Mutating a minibinder against a bacterial carboxymuconolactone decarboxylase-like protein

The target is a bacterial carboxymuconolactone decarboxylase-like domain-containing protein.

Target sequence: MKKKSGLPFSYNRFQEEFPEIEKQYDQLARKCHASGPLNEKTRRLIKLGMAIGSNSEGAIKSHTRRALALGITPKEIRHAVLLGLTTIGFPKMVAALNWAHEALEEGPIKHQRGD

Starting binder sequence: SEEDEEIAKEMLKLADEIEEILKEVEEYLNKVKKMPKEEKEEYREAVKLLRKYVKSIREKPKGLFSKEQLEDAKFYKLAAELMLEYVKEKKKND

Backbone model:
């Protein structure tokens, strides 16, 4: 089943239905990034690691593409996936690898968001 | 170009090596006794994903591989090797 009937429930649809909530959430995310000492590359790798740990296809692809946009290398991204092995196990790490690989082929995200 | 031909040759070699590792993983999965059936099925699904990757290499027109894709394939081989090592150790501890 590969048909994309309209917009699957996604961030774009959330943004259209709840624009004020989306703005507040985006601002909160930006504040989280700004409120501590970690540099941007470190924060992006941490966010990618969280996505890998959650084993979420959408999150892994999104944060891989955001990392690429920042100049984080494919080798560094694959290393982040490998680090998940002892937390989520081999089957889920392989799934994460495949999703990250798909995102690497898509390339860097064009429009960074707050998160 | 000569570099493109070398990359393609290496990619196909890596595809073959990964497939041989995956066959061995399956042999050990069939033999290990102390791994629960549900866990074995998860590993078999992981093997299927890795085989899909191998198939994508073999189906891609030659000369369309980049150096970055070569590094991806090397990483997939590493993942397969670590999985094989793990399943071998599980069998050894049966």
């Amino acid at each position: 089943m590969k048909k994309k009937s309209g917009l699957p429930f996604s961030y774009n649809r959330f943004q259209e239905e709840f624009p004020e909530i989306e703005k507040q959430y985006d601002q909160l995310a930006r504040k989280c990034h700004a409120s501590g000492p970690l540099n941007e590359k470190t924060r992006r790798l941490i966010k990618l690691g969280m996505a890998i740990g959650s084993n979420s296809e959408g999150a892994i692809k999104s944060h891989t593409r955001r990392a690429l946009a920042l100049g984080i290398t494919p080798k560094e991204i694959r290393h982040a996936v490998l680090l998940g092995l002892t937390t989520i196990g081999f089957p889920k790490m392989v799934a994460a690898l495949n999703w990250a690989h798909e995102a690497l082929e898509e390339g860097p995200i064009k429009h960074q968001r707050g998160d | 170009s000569e570099e493109d031909e070398e990359i393609a040759k290496e990619m196909l070699k890596l595809a073959d090596e990964i497939e041989e590792i995956l066959k061995e993983v399956e042999e050990y999965l069939n033999k290990v006794k102390k791994m629960p059936k549900e866990e074995k099925e998860e590993y078999r699904e992981a093997v299927k994903l890795l085989r899909k990757y191998v198939k994508s290499i073999r189906e891609k027109p030659k000369g369309l591989f980049s150096k970055e894709q070569l590094e991806d394939a090397k990483f997939y081989k590493l993942a397969a090797e670590l999985m094989l090592e793990y399943v071998k150790e599980k069998k050894k501890n049966d």

All structures and binding changes described here are computed predictions, unconfirmed by measurement.

1. The first trial combines E71Y and Y76N in the binder's third helix. Glu71 grazes the target's Arg78, while Tyr76 packs against its Leu97 and His101. When these mutations are introduced, predicted binding is greatly weakened. The binder no longer finds a reliable pose. Trading a large ring for a small polar amide may remove needed packing, though either mutation could be responsible. The starting sequence remains the working design.

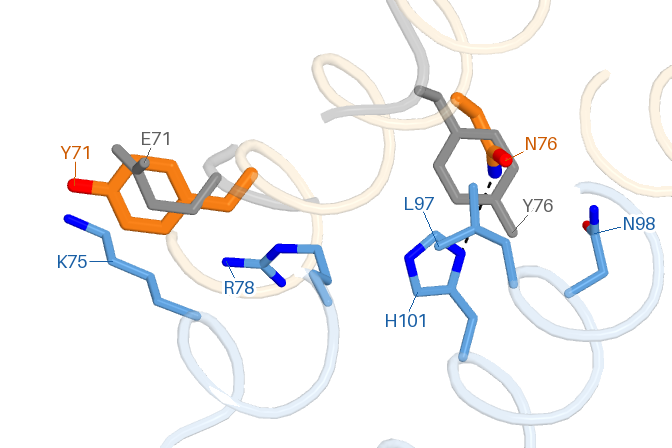
Y76N and E71Y, with old side chains in gray, new ones in orange, and the target's Lys75, Arg78, Leu97, Asn98 and His101 in blue. Only one of the repeated predictions is pictured each time, with dashes for its possible hydrogen bonds; a bond that most other predictions lack is treated as absent in the text.

2. Y76F and L78F come next. Binder Tyr76 rests on the target's Leu97 and His101, and binder Leu78 only brushes its Leu82. Computationally, this variant binds favorably compared with the working design. Phe76 keeps the same partners and Phe78 now packs on target Leu82, although binder Leu49 leaves target Val94. Shedding a hydroxyl and enlarging a nonpolar side chain may both suit this hydrophobic patch. Both mutations are carried forward.

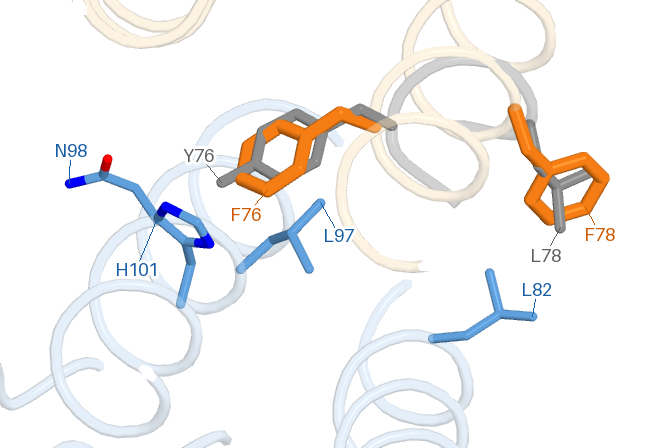
Y76F and L78F with target Leu82, Leu97, Asn98 and His101.

3. E42N changes a glutamate in the binder's second helix that lies against the target's Pro91. With the working design as the baseline, it lowers predicted affinity. Asn42 still touches the proline, but its shorter chain may offer less nonpolar surface to the ring. Glu42 stays.

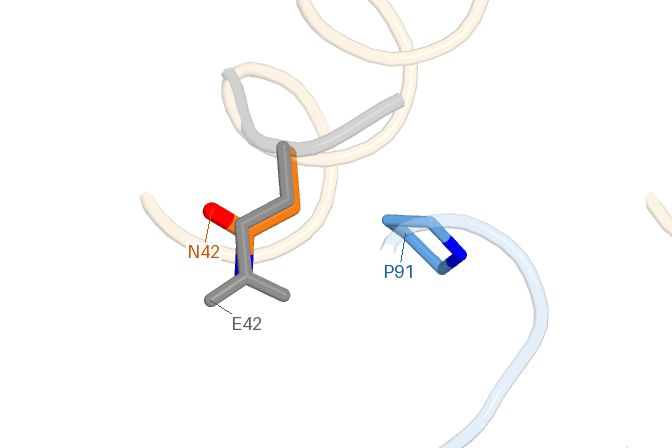
E42N beside target Pro91.

4. This trial pairs F76L with A79G. Binder Phe76 packs on target Leu97 and His101, and Ala79 lightly touches target Phe90 and Leu97. One would expect this variant to bind much more weakly than the working design. No dependable pose emerges. Leucine lacks the flat aromatic face and glycine tends to destabilize helices, so either could be at fault. Neither is kept.

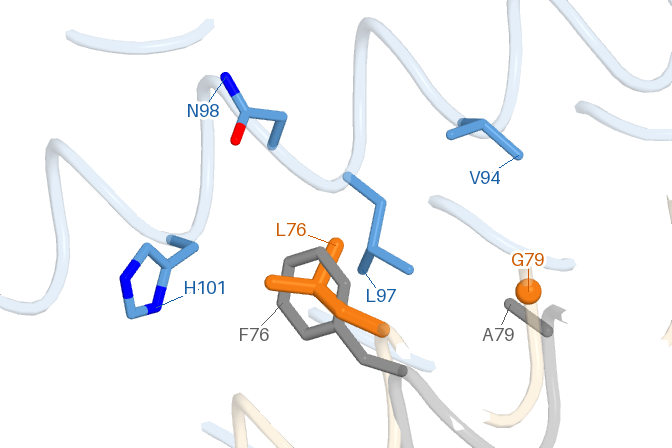
F76L and A79G with target Val94, Leu97, Asn98 and His101.

5. E42D shortens the binder glutamate on target Pro91 while preserving its charge. This binder is predicted to underperform the working design by a wide margin. Asp42 still meets Pro91. Binder Leu49 gains target Asn98 and binder Lys52 pairs with target Glu102, but binder Met83 loses target Phe90. Since both asparagine and aspartate fare poorly, length or helix preference probably matters more here than charge. The mutation is dropped.

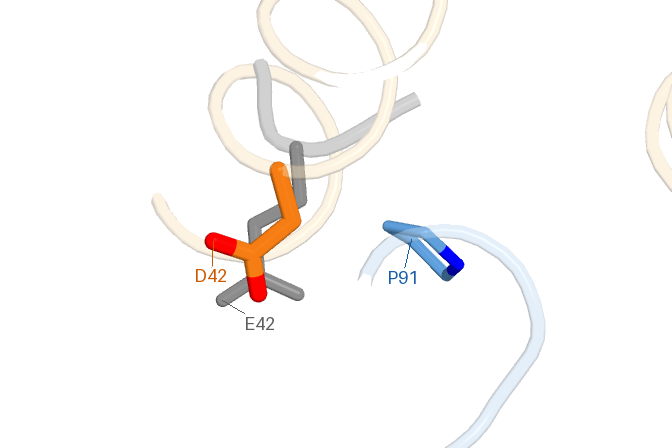
E42D beside target Pro91.

6. E71Y is now combined with Y86F. Binder Glu71 grazes target Arg78, and binder Tyr86 packs on target Phe90. Following these mutations, the modelled complex shows severely impaired binding. Tyr71 lies against target Lys75 and Arg78, Phe86 stays on Phe90, and binder Leu49, Lys52 and Met83 change partners as in trial 5. Removing an acid near basic target residues could be costly, as could losing Met83's packing, but the causes cannot be separated. Both mutations are discarded.

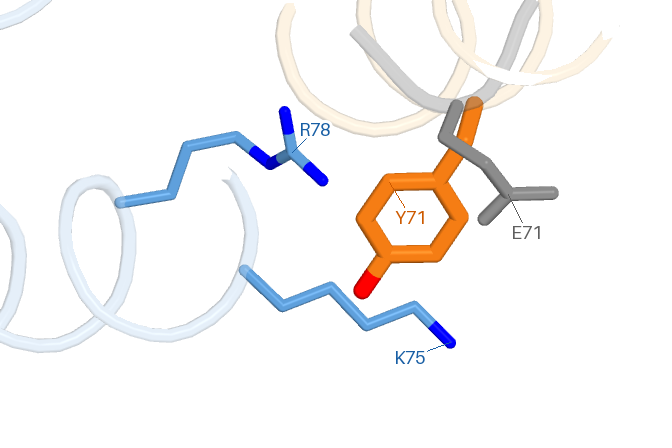
E71Y with target Lys75 and Arg78.

7. Y53R and D72P alter the binder's second and third helices. Tyr53 and Asp72 both pack on target His101, and Asp72 also forms a salt bridge with target Arg78. When the pair is introduced, predicted binding is improved. Arg53 retains the packing, hydrogen-bonds to target Asn98 and His101, and forms a salt bridge with target Glu102. Pro72 only skims Arg78 and His101. Binder Lys52 and Glu71 gain salt bridges to target Glu102 and Lys75, respectively. Arginine's long, hydrogen-donating side chain plausibly suits this polar patch, though its effect is not isolated. Both mutations enter the working design.

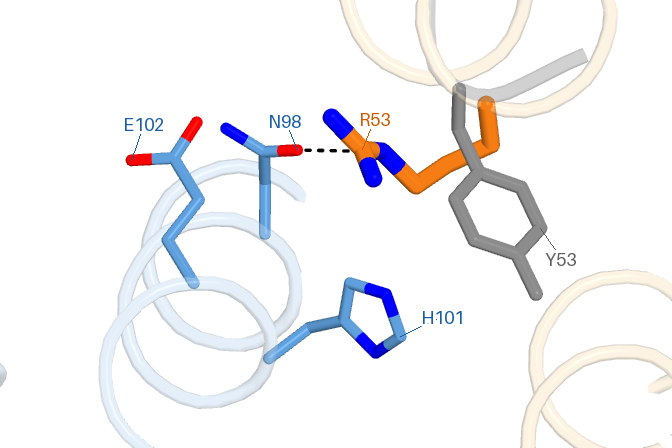
Y53R with target Asn98, His101 and Glu102.

8. L50F and F78H change binder residues that pack on target Val94 and Leu82, respectively. Computationally, the variant binds very unfavorably compared with the working design. Phe50 remains on Val94, but His78 makes no lasting contact, and binder Glu71 loses its hold on target Lys75 and Arg78. Histidine may be too polar for Leu82, or the new phenylalanine too bulky for its space. The working design is unchanged.

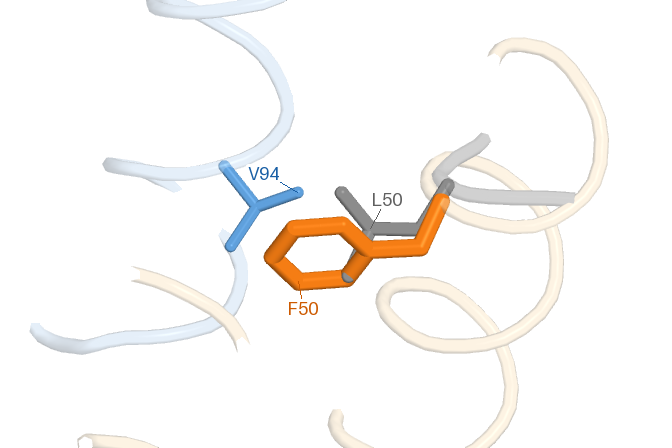
L50F beside target Val94.

9. F76A removes the binder ring that now lies against target Leu97, Asn98 and His101. Relative to the working design, it sharply lowers predicted affinity. The binder cannot be placed on the target with confidence. With no accompanying mutation, this suggests that the ring is an anchor whose space a methyl group cannot fill. Phe76 is retained.

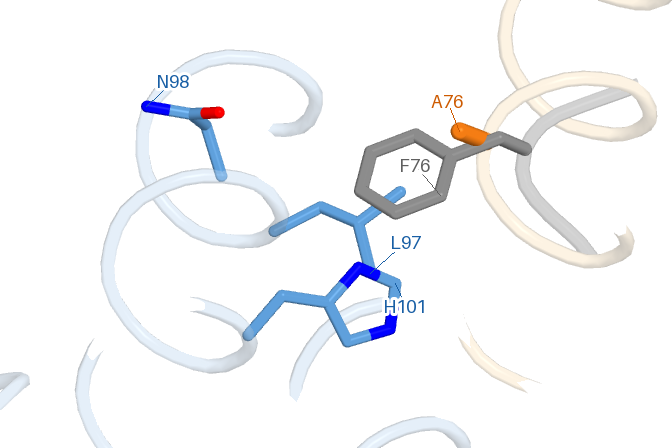
F76A with target Leu97, Asn98 and His101.

10. P72S replaces the binder proline that skims target Arg78 and His101. One would expect this variant to bind more tightly than the working design. Ser72 hydrogen-bonds to His101. Binder Glu68 packs on target Pro74 and pairs with Arg78, and binder Gln69 hydrogen-bonds to target Glu105, while the salt bridges of binder Arg53 and Glu71 disappear. Serine supplies a hydroxyl and restores the backbone NH that proline lacks, which probably helps the helix settle against the target. It is carried forward.

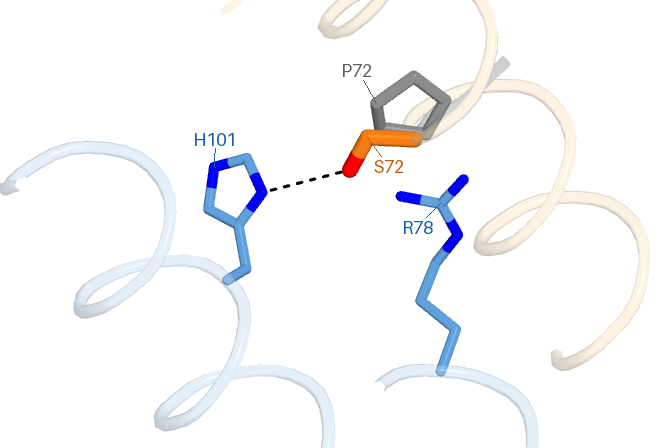
P72S with target Arg78 and His101.

11. E42V and M83W change the binder residues lying on target Pro91 and Phe90, respectively. This binder is predicted to fall far short of the working design. Val42 keeps Pro91, Trp83 reaches both Phe90 and target Val94, and binder Arg53 regains target Glu102. However, binder Tyr43 loses Phe90 and binder Leu49 loses Val94. The large indole may displace its neighbors, and valine is another short side chain at position 42. Neither is adopted.

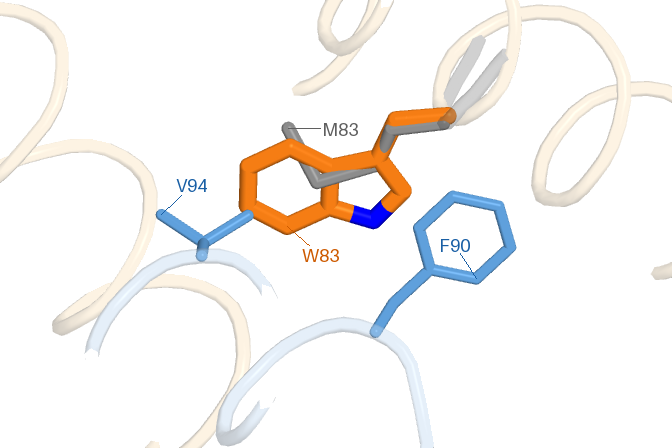
M83W with target Phe90 and Val94.

12. This trial joins R53Y to F75A. Binder Arg53 hydrogen-bonds to target Asn98 and His101, while binder Phe75 packs across target Arg78, Leu82 and Leu97. Following these mutations, the modelled complex shows greatly impaired binding. Tyr53 rests on His101 without the hydrogen bonds, Ala75 scarcely reaches Arg78 and Leu97, and binder Leu49 leaves target Val94. Lost polar bonds and lost packing may both contribute. Arg53 and Phe75 stay.

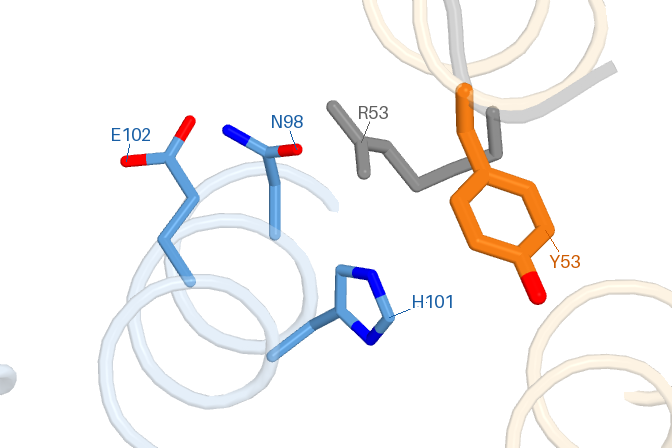
R53Y with target Asn98, His101 and Glu102.

13. F75L and F76W resize adjacent binder rings. Phe75 covers target Arg78, Leu82 and Leu97, and Phe76 covers Leu97 and His101. When both mutations are introduced, predicted binding is much weakened. Leu75 misses Leu82, while Trp76 keeps its predecessor's partners. Binder Ser72 loses its bond to His101, and binder Leu49 leaves target Val94. Leucine may be too small for its site, or tryptophan too large. The pair is set aside.

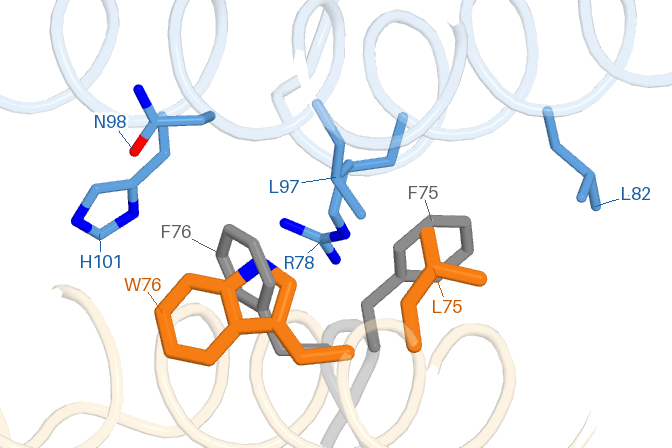
F75L and F76W with target Arg78, Leu82, Leu97, Asn98 and His101.

14. E71K accompanies F75L. Binder Glu71 brushes target Lys75 and Arg78, and binder Phe75 spans target Arg78, Leu82 and Leu97. Computationally, this variant binds far less favorably than the working design. Lys71 only grazes Arg78, and neither Leu75 nor binder Phe78 packs on Leu82. Binder Ser72 again loses target His101, binder Leu49 trades target Val94 for Asn98, and binder Arg53 pairs with target Glu102. Uncovering Leu82 and placing a positive charge near basic residues are both plausible costs. Neither mutation is kept.

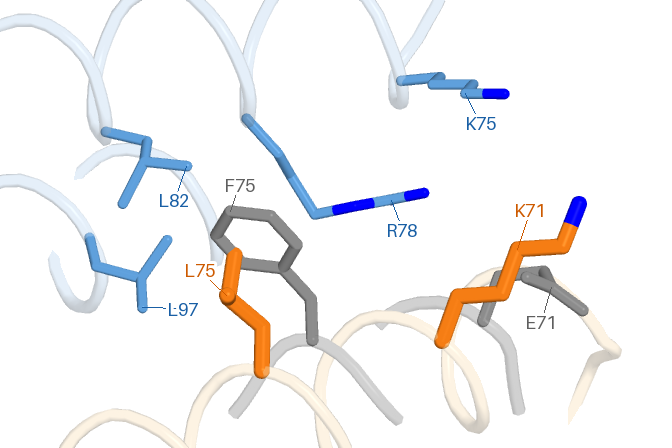
F75L and E71K with target Lys75, Arg78, Leu82 and Leu97.

15. E42K and Q69A replace the binder glutamate on target Pro91 and the glutamine that hydrogen-bonds to target Glu105. With the working design as the baseline, predicted affinity stays about level. Lys42 packs on Pro91, whereas Ala69 has no steady partner. Unless the effects cancel, this suggests that position 42 accepts a long side chain of either charge and that the Glu105 bond is dispensable. The working design stands.

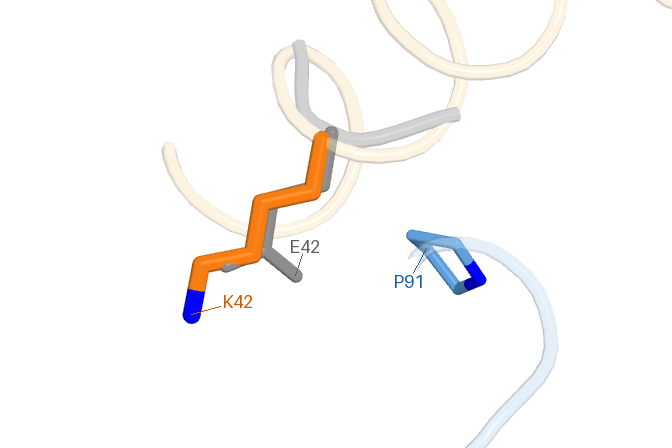
E42K beside target Pro91.

16. E68R is tried with F76Y. Binder Glu68 packs on target Pro74 and pairs with Arg78, while binder Phe76 lies on target Leu97 and His101. One would expect this variant to bind far more weakly than the working design. Arg68 loses the salt bridge and merely brushes target Pro74 and Leu104. Tyr76 hydrogen-bonds to target Asn98 and His101, but binder Arg53 loses its bond to Asn98, and the second helix rearranges its contacts around target Pro91. Repulsion from Arg78 and competition from the new hydroxyl could each contribute. Both mutations are dropped.

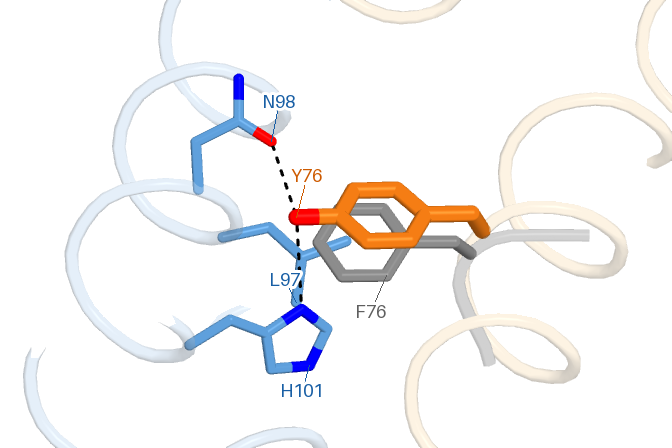
F76Y with target Leu97, Asn98 and His101.

17. F76Y alone adds a hydroxyl to the binder ring on target Leu97 and His101. This binder is predicted to underperform the working design substantially. Tyr76 keeps the same packing, and binder Gln69 loses its bond to target Glu105, which hardly explains so large a drop. The hydroxyl may be costly to bury, which would also suggest that Y76F helped in trial 2. Phe76 remains.

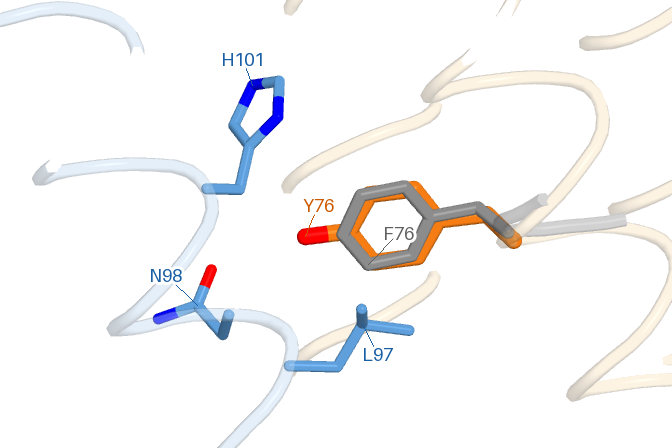
F76Y with target Leu97, Asn98 and His101.

18. K60R changes a binder loop residue that has no lasting contact with the target. Following the mutation, the modelled complex shows essentially unchanged binding. Arg60 likewise finds no partner, and a swap that preserves charge away from the interface probably matters little. Lys60 stays.

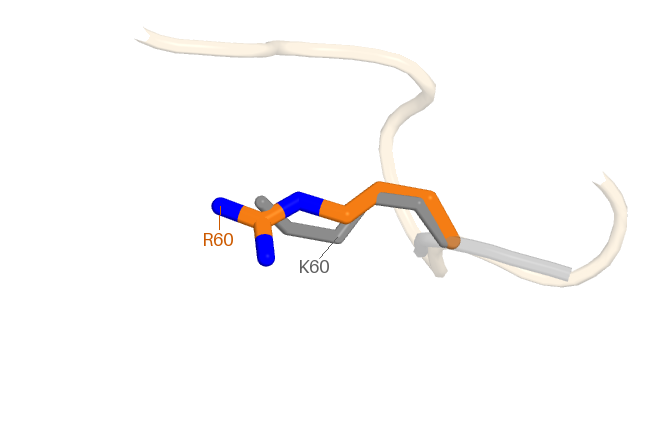
K60R, with no target residue near enough to be drawn.

19. Y43L replaces a tyrosine in the binder's second helix that packs on target Phe90 and Pro91. When it is introduced, predicted binding is weakened. Leu43 holds Phe90 but misses Pro91, and binder Ala46 shifts from target Val94 to Phe90. A broad aromatic ring probably covers the adjacent phenylalanine and proline better than leucine can. Tyr43 is retained.

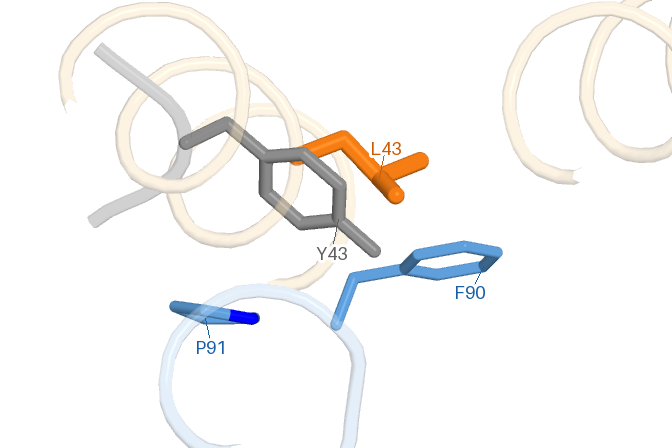
Y43L with target Phe90 and Pro91.

The best design overall comes from trial 10 and differs from the start by Y53R, D72S, Y76F and L78F. It has a confidently modelled interface and is predicted to bind far better than the starting binder.

Final binder sequence: SEEDEEIAKEMLKLADEIEEILKEVEEYLNKVKKMPKEEKEEYREAVKLLRKRVKSIREKPKGLFSKEQLESAKFFKFAAELMLEYVKEKKKND

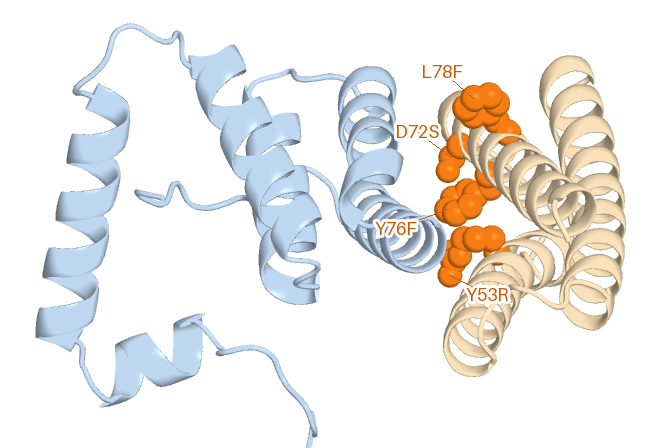
The whole final complex, with the target in pale blue, the binder in pale orange, and side chains that differ from the start as orange spheres.

For this target, the predictions favor a hydrophobic center supplied by the binder's second and third helices. Phe76 on target Leu97 and His101 is the best supported choice, since both alanine and tyrosine fare much worse as single mutations. Binder Phe75 and Phe78 cover target Leu82, although they were varied only alongside other mutations. Position 43 favors an aromatic ring across target Phe90 and Pro91, and position 42 a long side chain such as glutamate or lysine. Binder Ala46, Leu49 and Leu50 pack around target Val94, while binder Leu82, Met83 and Tyr86 surround target Phe90.

At the polar edge, the predictions favor serine over proline at binder position 72, where it bonds to target His101. They are also consistent with arginine at 53 for target Asn98 and His101, lysine at 52 for target Glu102, and acids at 68 and 71 near target Arg78 and Lys75. They argue against shortening position 42, removing the ring at 43, and shrinking or adding a hydroxyl to Phe76. On the weaker evidence of paired mutations, they also discourage smaller residues at 75, histidine at 78, extra bulk at 50, 76 or 83, and positive charge at 68 or 71.